Mutations in a minibinder against a DUF4279 domain-containing protein

The target, a DUF4279 domain-containing protein from Zooshikella ganghwensis: MSCILRISGEDFDVDLCVEGKDVEFSNIYRKGDPRYPASKPNGPKLEHSGLSVEVSSADFSDMNQQLEDAIDFLNKSSGLIRELVKFKGVEYALLDFGVETKPPFWASYTFPPKLAYLAGELGLGLCVSTYPVDEDE

The starting minibinder, of 81 residues: GVYEEAEEEYEEENAYLKIESRFYREDGRYYANIEVYSFALTPDGKWVPIIIRIFLRSKSRARIERIYRRVVREVIREYLR

Predicted complex (target, then binder):
Amino acid sequence: MSCILRISGEDFDVDLCVEGKDVEFSNIYRKGDPRYPASKPNGPKLEHSGLSVEVSSADFSDMNQQLEDAIDFLNKSSGLIRELVKFKGVEYALLDFGVETKPPFWASYTFPPKLAYLAGELGLGLCVSTYPVDEDE
Amino acid sequence: GVYEEAEEEYEEENAYLKIESRFYREDGRYYANIEVYSFALTPDGKWVPIIIRIFLRSKSRARIERIYRRVVREVIREYLR
């Protein structure tokens, strides 16, 4: 759950995209649904539809393992990835690496050239998401 | 609710950097969602979008602002040098 492939778009028909695929999607969401359905059912709405596929379940503190898992995933699942990225209405296609770290972030994360090459070939962006740090400590 | 939004954008011949920020308050806590957009050039000449998302949480609005200013300053230093 630490590295996720995210596919989304404003006019992306996610239900049609996932129909009949023998793939476990970790999340599916639809434009217009509440962003926080439990706590704010009448609050802000999602502006895009999208899906997620788990790429790595490595710990948030183990970026190196996430990177290795991502390279393996891109090599092993390139056909699926191309199919998803090319689907009509897809605007964003990202590998999202989740980390639990404190500032500064930029000096601690280097994407290997092999990962950047594979991402470029498949039409993927690279994203690092740092999860909330309670700054009251 | 959202109480402040900010955007900074820097474009040079071979560099691009955009920092979008949203600040909100929920249940007595202050939050910042800071998104940094840039690009990396692969060895074979393709541009790959690079996104950094920084999520902050604190009971102190002042702490959120101090960390935000530090992040912006350090991101600009790293990506535009």

The site centres on target strand residues Leu126 to Thr130, which pair with the binder's fourth strand through backbone hydrogen bonds. On one side lies a target helix carrying Ala116 to Glu121. Target loops supply the aromatic Phe105 and Trp106, and the chain ends in an acidic tail, Asp134 to Glu137. All structures and changes in binding reported here are predicted, not measured.

Each trial mutates the best design so far, called the reference, and is compared with it. Residues named below belong to the binder if numbered up to 81, and otherwise to the target.

In trial 1, p.Lys46Arg is predicted to make the interface neither stronger nor weaker. Lys46 forms a salt bridge with target Glu121, whereas arginine rests against Gly120 and Glu121, apparently an even exchange. The starting design remains the reference.

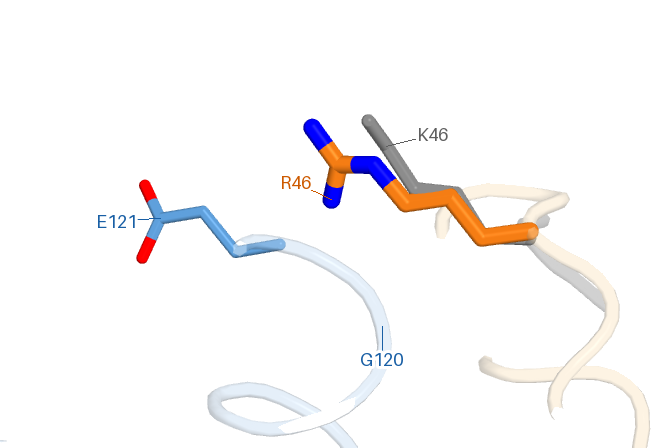
The p.Lys46Arg site, with the old side chain gray, the new one orange and target Gly120 and Glu121 blue. Each close-up shows one of several predicted models, with close polar atoms joined by dashes; the text goes by what most predictions agree on, which may be fewer bonds.

In trial 2, p.Glu74Met would probably leave binding much as it is. Glu74, on the binder helix, lies against target Trp106. Methionine makes no lasting contact, at no evident cost in this design, and is not kept.

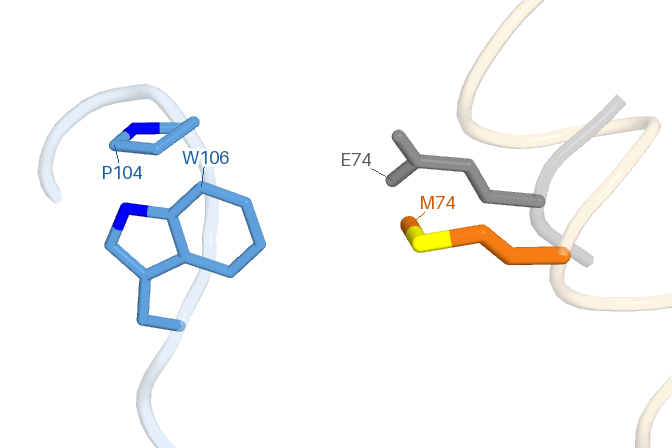
The p.Glu74Met site with target Pro104 and Trp106.

For p.Pro49Gln/p.Ile50Trp/p.Ile51Thr/p.Arg57Asn, trial 3, the predicted outcome is a large loss of engagement. All lie in the pairing strand, where Ile50 meets target Phe111 and Leu126, and Ile51 meets Leu94 and Cys127. Added bulk and polarity may suit these hydrophobic surfaces poorly, but the mutant cannot be placed reliably on the target.

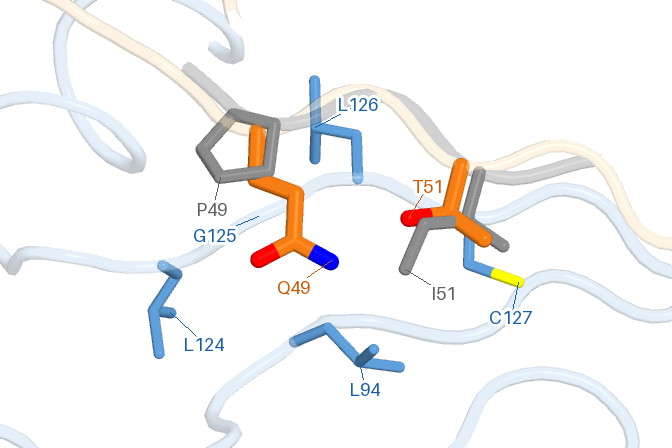
The p.Ile51Thr/p.Pro49Gln sites with target Leu94, Gly125, Leu126 and Cys127.

Under p.Ile51Leu/p.Leu56Phe/p.Ile67Leu, trial 4, the modelled interface weakens. Leu51 keeps the backbone pairing but loses target Leu94, Phe56 only grazes Phe105 and Glu135, and Leu67 retains the contact with Glu135. The altered branching at 51 may be responsible, although it is not tested alone.

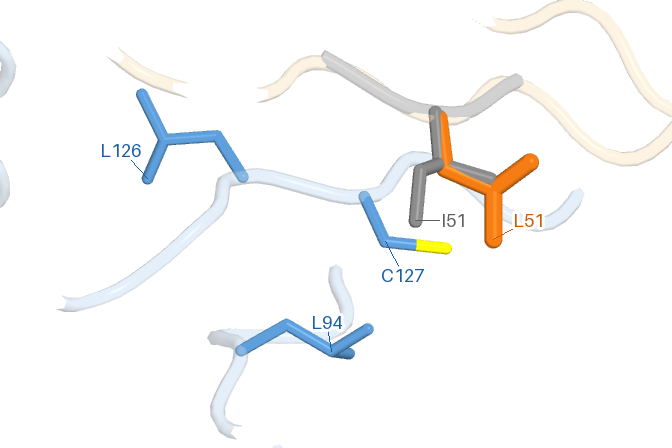
The p.Ile51Leu site with target Leu94, Leu126 and Cys127.

In trial 5, p.Leu56Lys/p.Lys59Asn/p.Arg63Gln/p.Glu78Ala is expected to compromise binding. In the reference, Lys59 and Arg63 contact target Asp136 and Glu135, respectively. Removing their positive charges beside the acidic tail could be costly, but no dependable model of the complex emerges to show the cause.

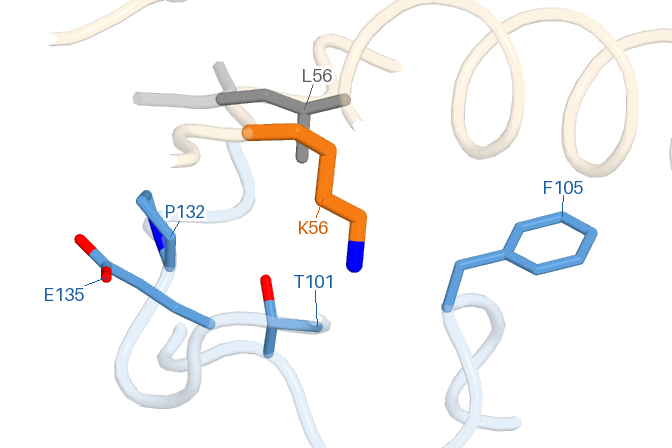
The p.Leu56Lys site with target Thr101, Phe105, Pro132 and Glu135.

The computed outcome of p.Arg63Lys, trial 6, is essentially no change. Arg63 lies against target Glu135, while lysine, still positive, only brushes Asp136, suggesting that this packing is dispensable. The starting design is still the reference.

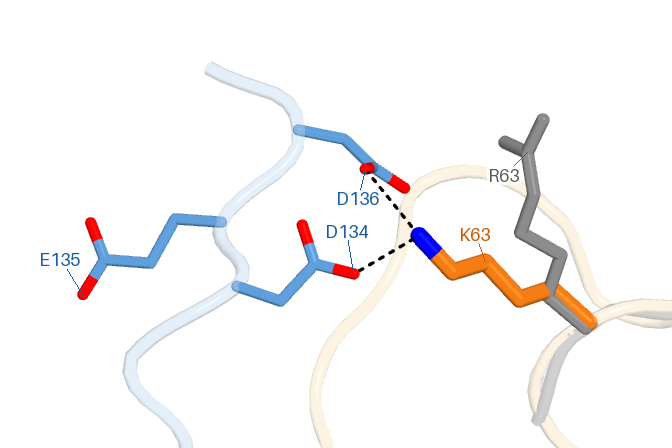
The p.Arg63Lys site with target Asp134, Glu135 and Asp136.

Under p.Val75Ala, trial 7, the predicted interface becomes much stronger. Valine at this helix position has no stable target contact, but alanine sits against Trp106. Binder Glu78 gains hydrogen bonds to Trp106 and Ser108, and Arg70 to the Pro104 backbone, although some contacts with Pro132 and the tail disappear. The smaller side chain plausibly lets the helix settle against the target loop. This design becomes the reference.

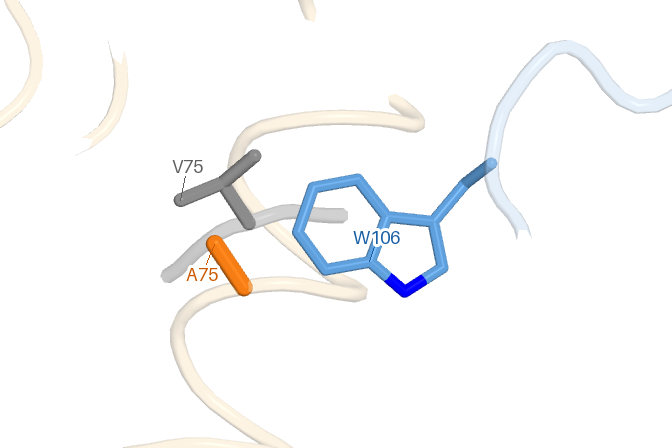
The p.Val75Ala site with target Trp106.

In trial 8, p.Glu74Leu is expected to compromise binding severely. Leucine loses the glutamate's contact with target Trp106, binder Ile52 and Ala75 also leave that ring, and the Arg70 bond to Pro104 breaks. Since methionine is tolerated alongside Val75, Glu74 may matter mainly once the helix is seated, or leucine may simply fit less well.

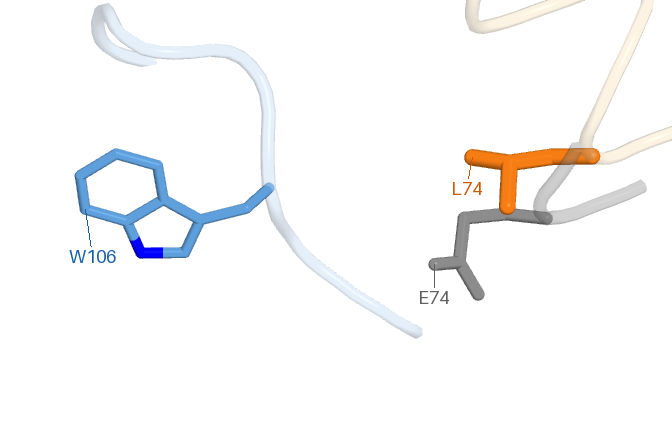
The p.Glu74Leu site with target Trp106.

For p.Arg29Ile/p.Arg53Leu/p.Ile67Phe, trial 9, the computed outcome is a large loss of engagement. The hydrophobic replacements remove the salt bridges from Arg29 to target Glu135 and from Arg53 to Asp96, though strand pairing survives. Position 67 leaves Phe105, and the hydrogen bonds of Arg70 and Glu78 vanish. No single loss can be assigned the effect.

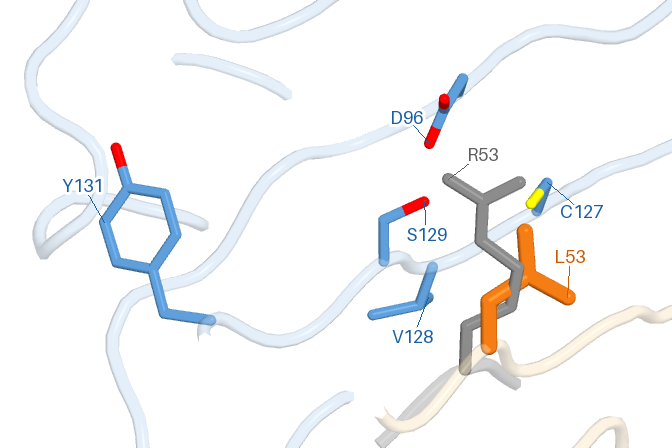
The p.Arg53Leu site with target Asp96, Cys127 and Ser129.

Under p.Lys46Arg, repeated in trial 10 with Ala75 present, the modelled interface is about as strong as before. Lysine here only skims target Gly120 and Glu121, and arginine's closer contact with Gly120 seems to add little. The reference stands.

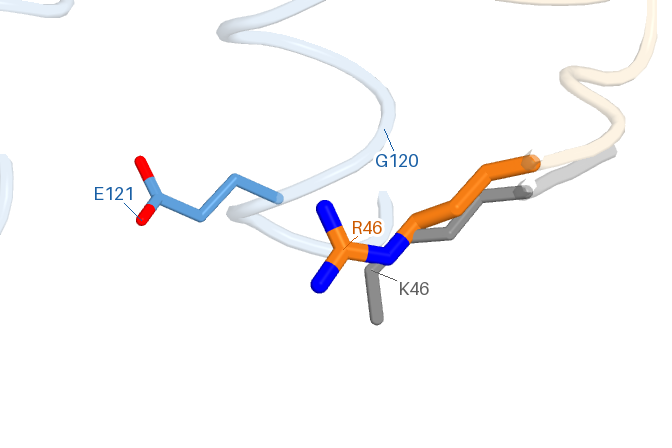
The p.Lys46Arg site with target Gly120 and Glu121.

In trial 11, p.Phe55Met/p.Lys59Tyr/p.Val71Leu is predicted to impair binding. Met55 reaches target Pro132 but gives up Tyr131 and the backbone bond to Thr130. Tyr59 adds packing against Asp136 and Leu71 against Phe105, while Arg70 and Glu78 lose their hydrogen bonds. New contacts, many with the tail, apparently fail to offset the losses along the strand and loop.

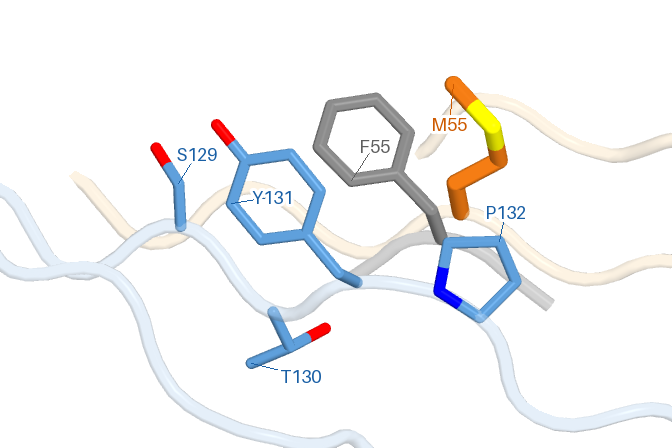
The p.Phe55Met site with target Thr130, Tyr131 and Pro132.

The predicted outcome of p.Ile51Val/p.Arg53Met/p.Arg57Asn/p.Lys59Arg, trial 12, is a large loss of engagement. These mutations shorten the side chains on target Cys127 and Pro132 and remove the charge paired with Asp96. The mutant's position on the target is uncertain, so contacts cannot explain the result.

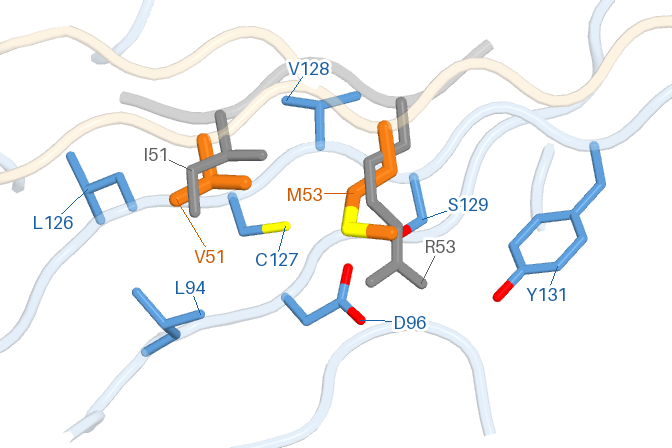
The p.Arg53Met/p.Ile51Val sites with target Leu94, Asp96, Cys127 and Ser129.

Under p.Ala40Leu/p.Ile50Val/p.Arg53Lys/p.Ile54Val, trial 13, the computed interface strengthens. Leu40, in the third strand, reaches target Phe111 and Ala116, where alanine makes no steady contact. The shorter Val50 eases off Phe111 and Leu126, and Val54 leaves Trp106. Lys53 preserves the backbone bonds without the Asp96 salt bridge, which therefore appears dispensable here. Hydrophobic packing by Leu40 may drive the gain but is not isolated, and all four mutations enter the reference.

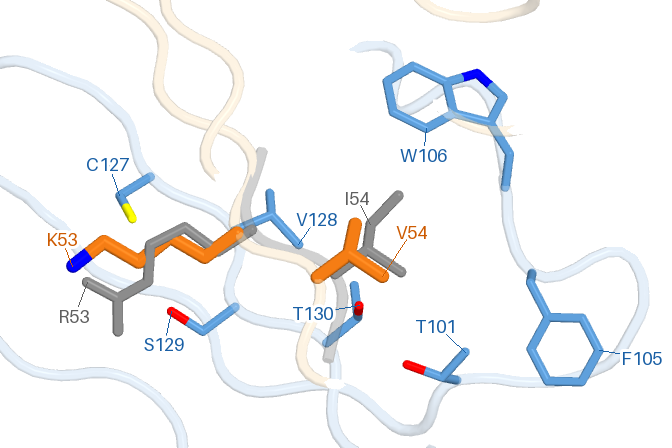
The p.Arg53Lys/p.Ile54Val sites with target Phe105, Trp106 and Cys127 to Thr130.

In trial 14, p.Pro49Arg/p.Val50Ile/p.Arg70Ile is expected to leave binding about the same. Arg49 trades target Gly125 for Tyr92, and Ile50 regains Phe111 and Leu126, but isoleucine at 70 cannot donate the arginine's hydrogen bond to Pro104. Gains and losses may cancel, and none is kept.

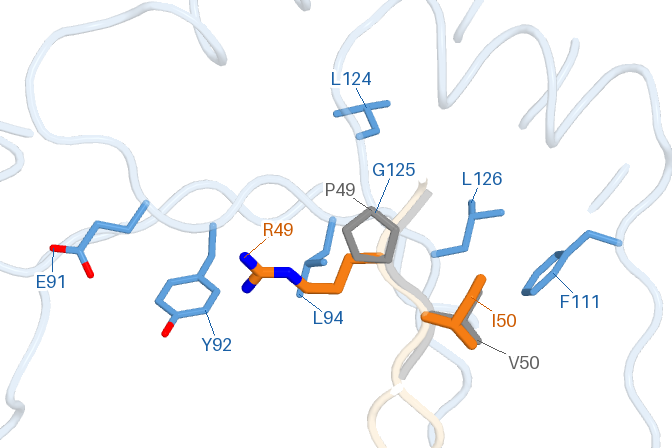
The p.Pro49Arg/p.Val50Ile sites with target Tyr92, Phe111, Gly125 and Leu126.

For p.Glu12Arg/p.Arg57Tyr/p.Ile67Trp, trial 15, the modelled outcome is improved engagement. Tyr57 keeps target Pro132 and adds Glu137, while Trp67 takes over the contact with Phe105. Binder Ile52, Val54 and Leu56 newly meet Tyr109, Trp106 and Phe105, respectively, and Arg12 has no stable contact. The aromatic rings may fill out the interface, although their separate contributions are unknown. All three mutations join the reference.

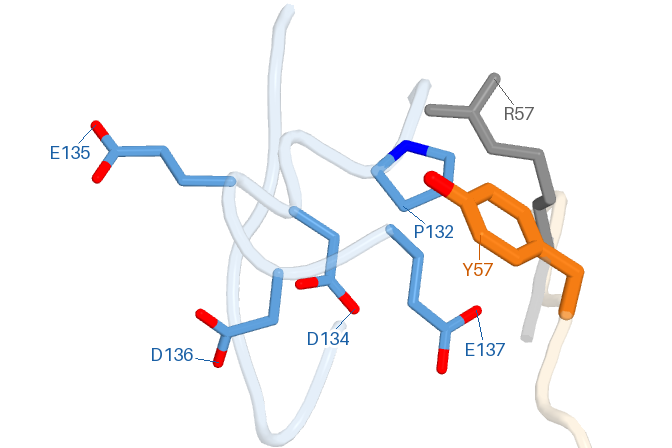
The p.Arg57Tyr site with target Pro132 and Asp134 to Glu137.

Under p.Lys59Val/p.Glu74Ala/p.Ala75Thr, trial 16, the predicted interface becomes much weaker. Ala74 still meets target Trp106, but Thr75 hardly does, and binder Val36 loses it. Val59 forfeits only a marginal contact with Glu137. A branched residue at 75 may unseat the helix, though the other mutations could contribute.

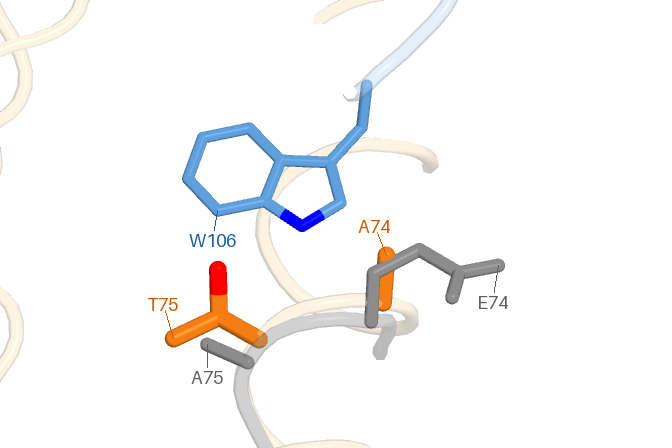
The p.Glu74Ala/p.Ala75Thr sites with target Trp106.

In trial 17, p.Ala75Ile is expected to compromise binding. Isoleucine still touches target Trp106, and binder Trp67 gains Pro103 and Pro104, but Val36 loses Trp106, Leu56 loses Phe105 and Val48 loses Ala119. Extra bulk at 75 seems to disturb packing elsewhere even when its own contact survives.

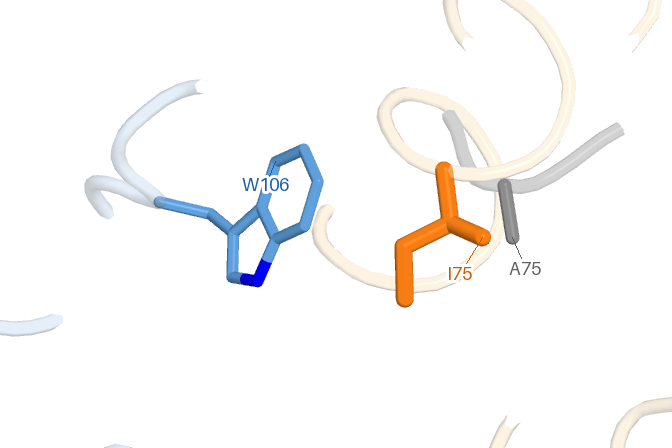
The p.Ala75Ile site with target Trp106.

The computed outcome of p.Glu7Val/p.Lys46Arg/p.Arg69Glu/p.Glu78Asp, trial 18, is a loss of engagement. Asp78 keeps the hydrogen bond to target Trp106 but no longer reaches Ser108. Positions 7 and 69 make no lasting target contact, and Arg46, which adds Glu121, is neutral in earlier trials. The shorter acid is thus the likeliest cause, though unproven.

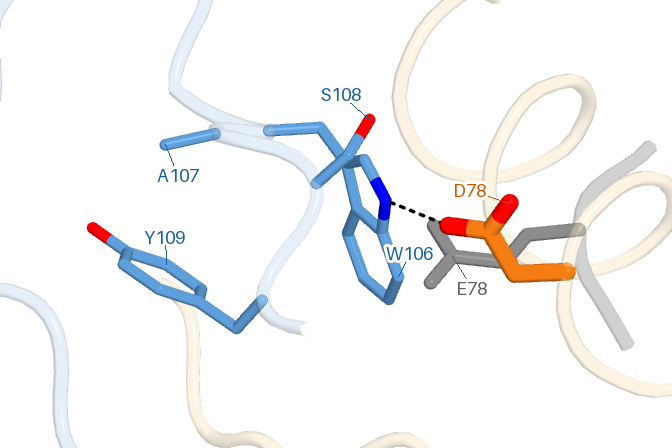
The p.Glu78Asp site with target Trp106, Ala107, Ser108 and Tyr109.

The best design is that of trial 15, which is predicted to bind far better than the start and carries p.Glu12Arg/p.Ala40Leu/p.Ile50Val/p.Arg53Lys/p.Ile54Val/p.Arg57Tyr/p.Ile67Trp/p.Val75Ala.

Its sequence is: GVYEEAEEEYERENAYLKIESRFYREDGRYYANIEVYSFLLTPDGKWVPVIIKVFLYSKSRARIERWYRRVVREAIREYLR

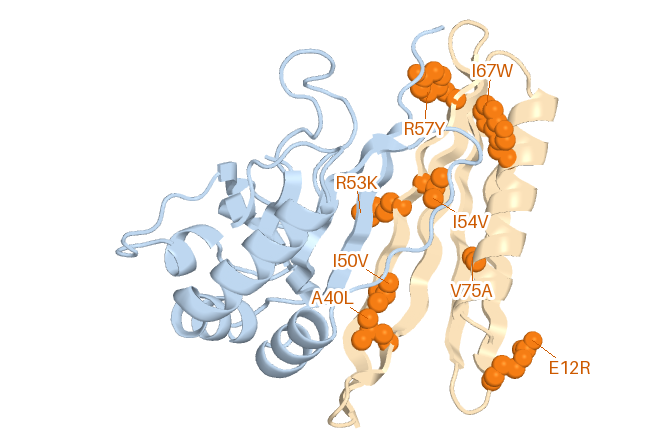
The final complex, with the target pale blue, the binder pale orange and side chains that differ from the start as orange spheres.

The predictions favor a binder that pairs its backbone at 49, 51, 53 and 55 with the target strand and closely surrounds target Trp106. The clearest preference is for a small residue at 75, where alanine outperforms valine and isoleucine. Beside it, the models favor Glu74 against the ring and a glutamate at 78, long enough to bond with both Trp106 and Ser108. On evidence from grouped mutations, they also favor isoleucine at 51 over Leu94 and Cys127, leucine at 40 against Phe111, and aromatic residues at 55, 57 and 67 against Tyr131, Pro132 and Phe105. Positions 46 and 63 accept lysine or arginine. The predictions argue against bulk at 75, leucine at 74, replacing Ile51, and gaining contacts with the acidic tail at the expense of the strand pairing or the Trp106 loop.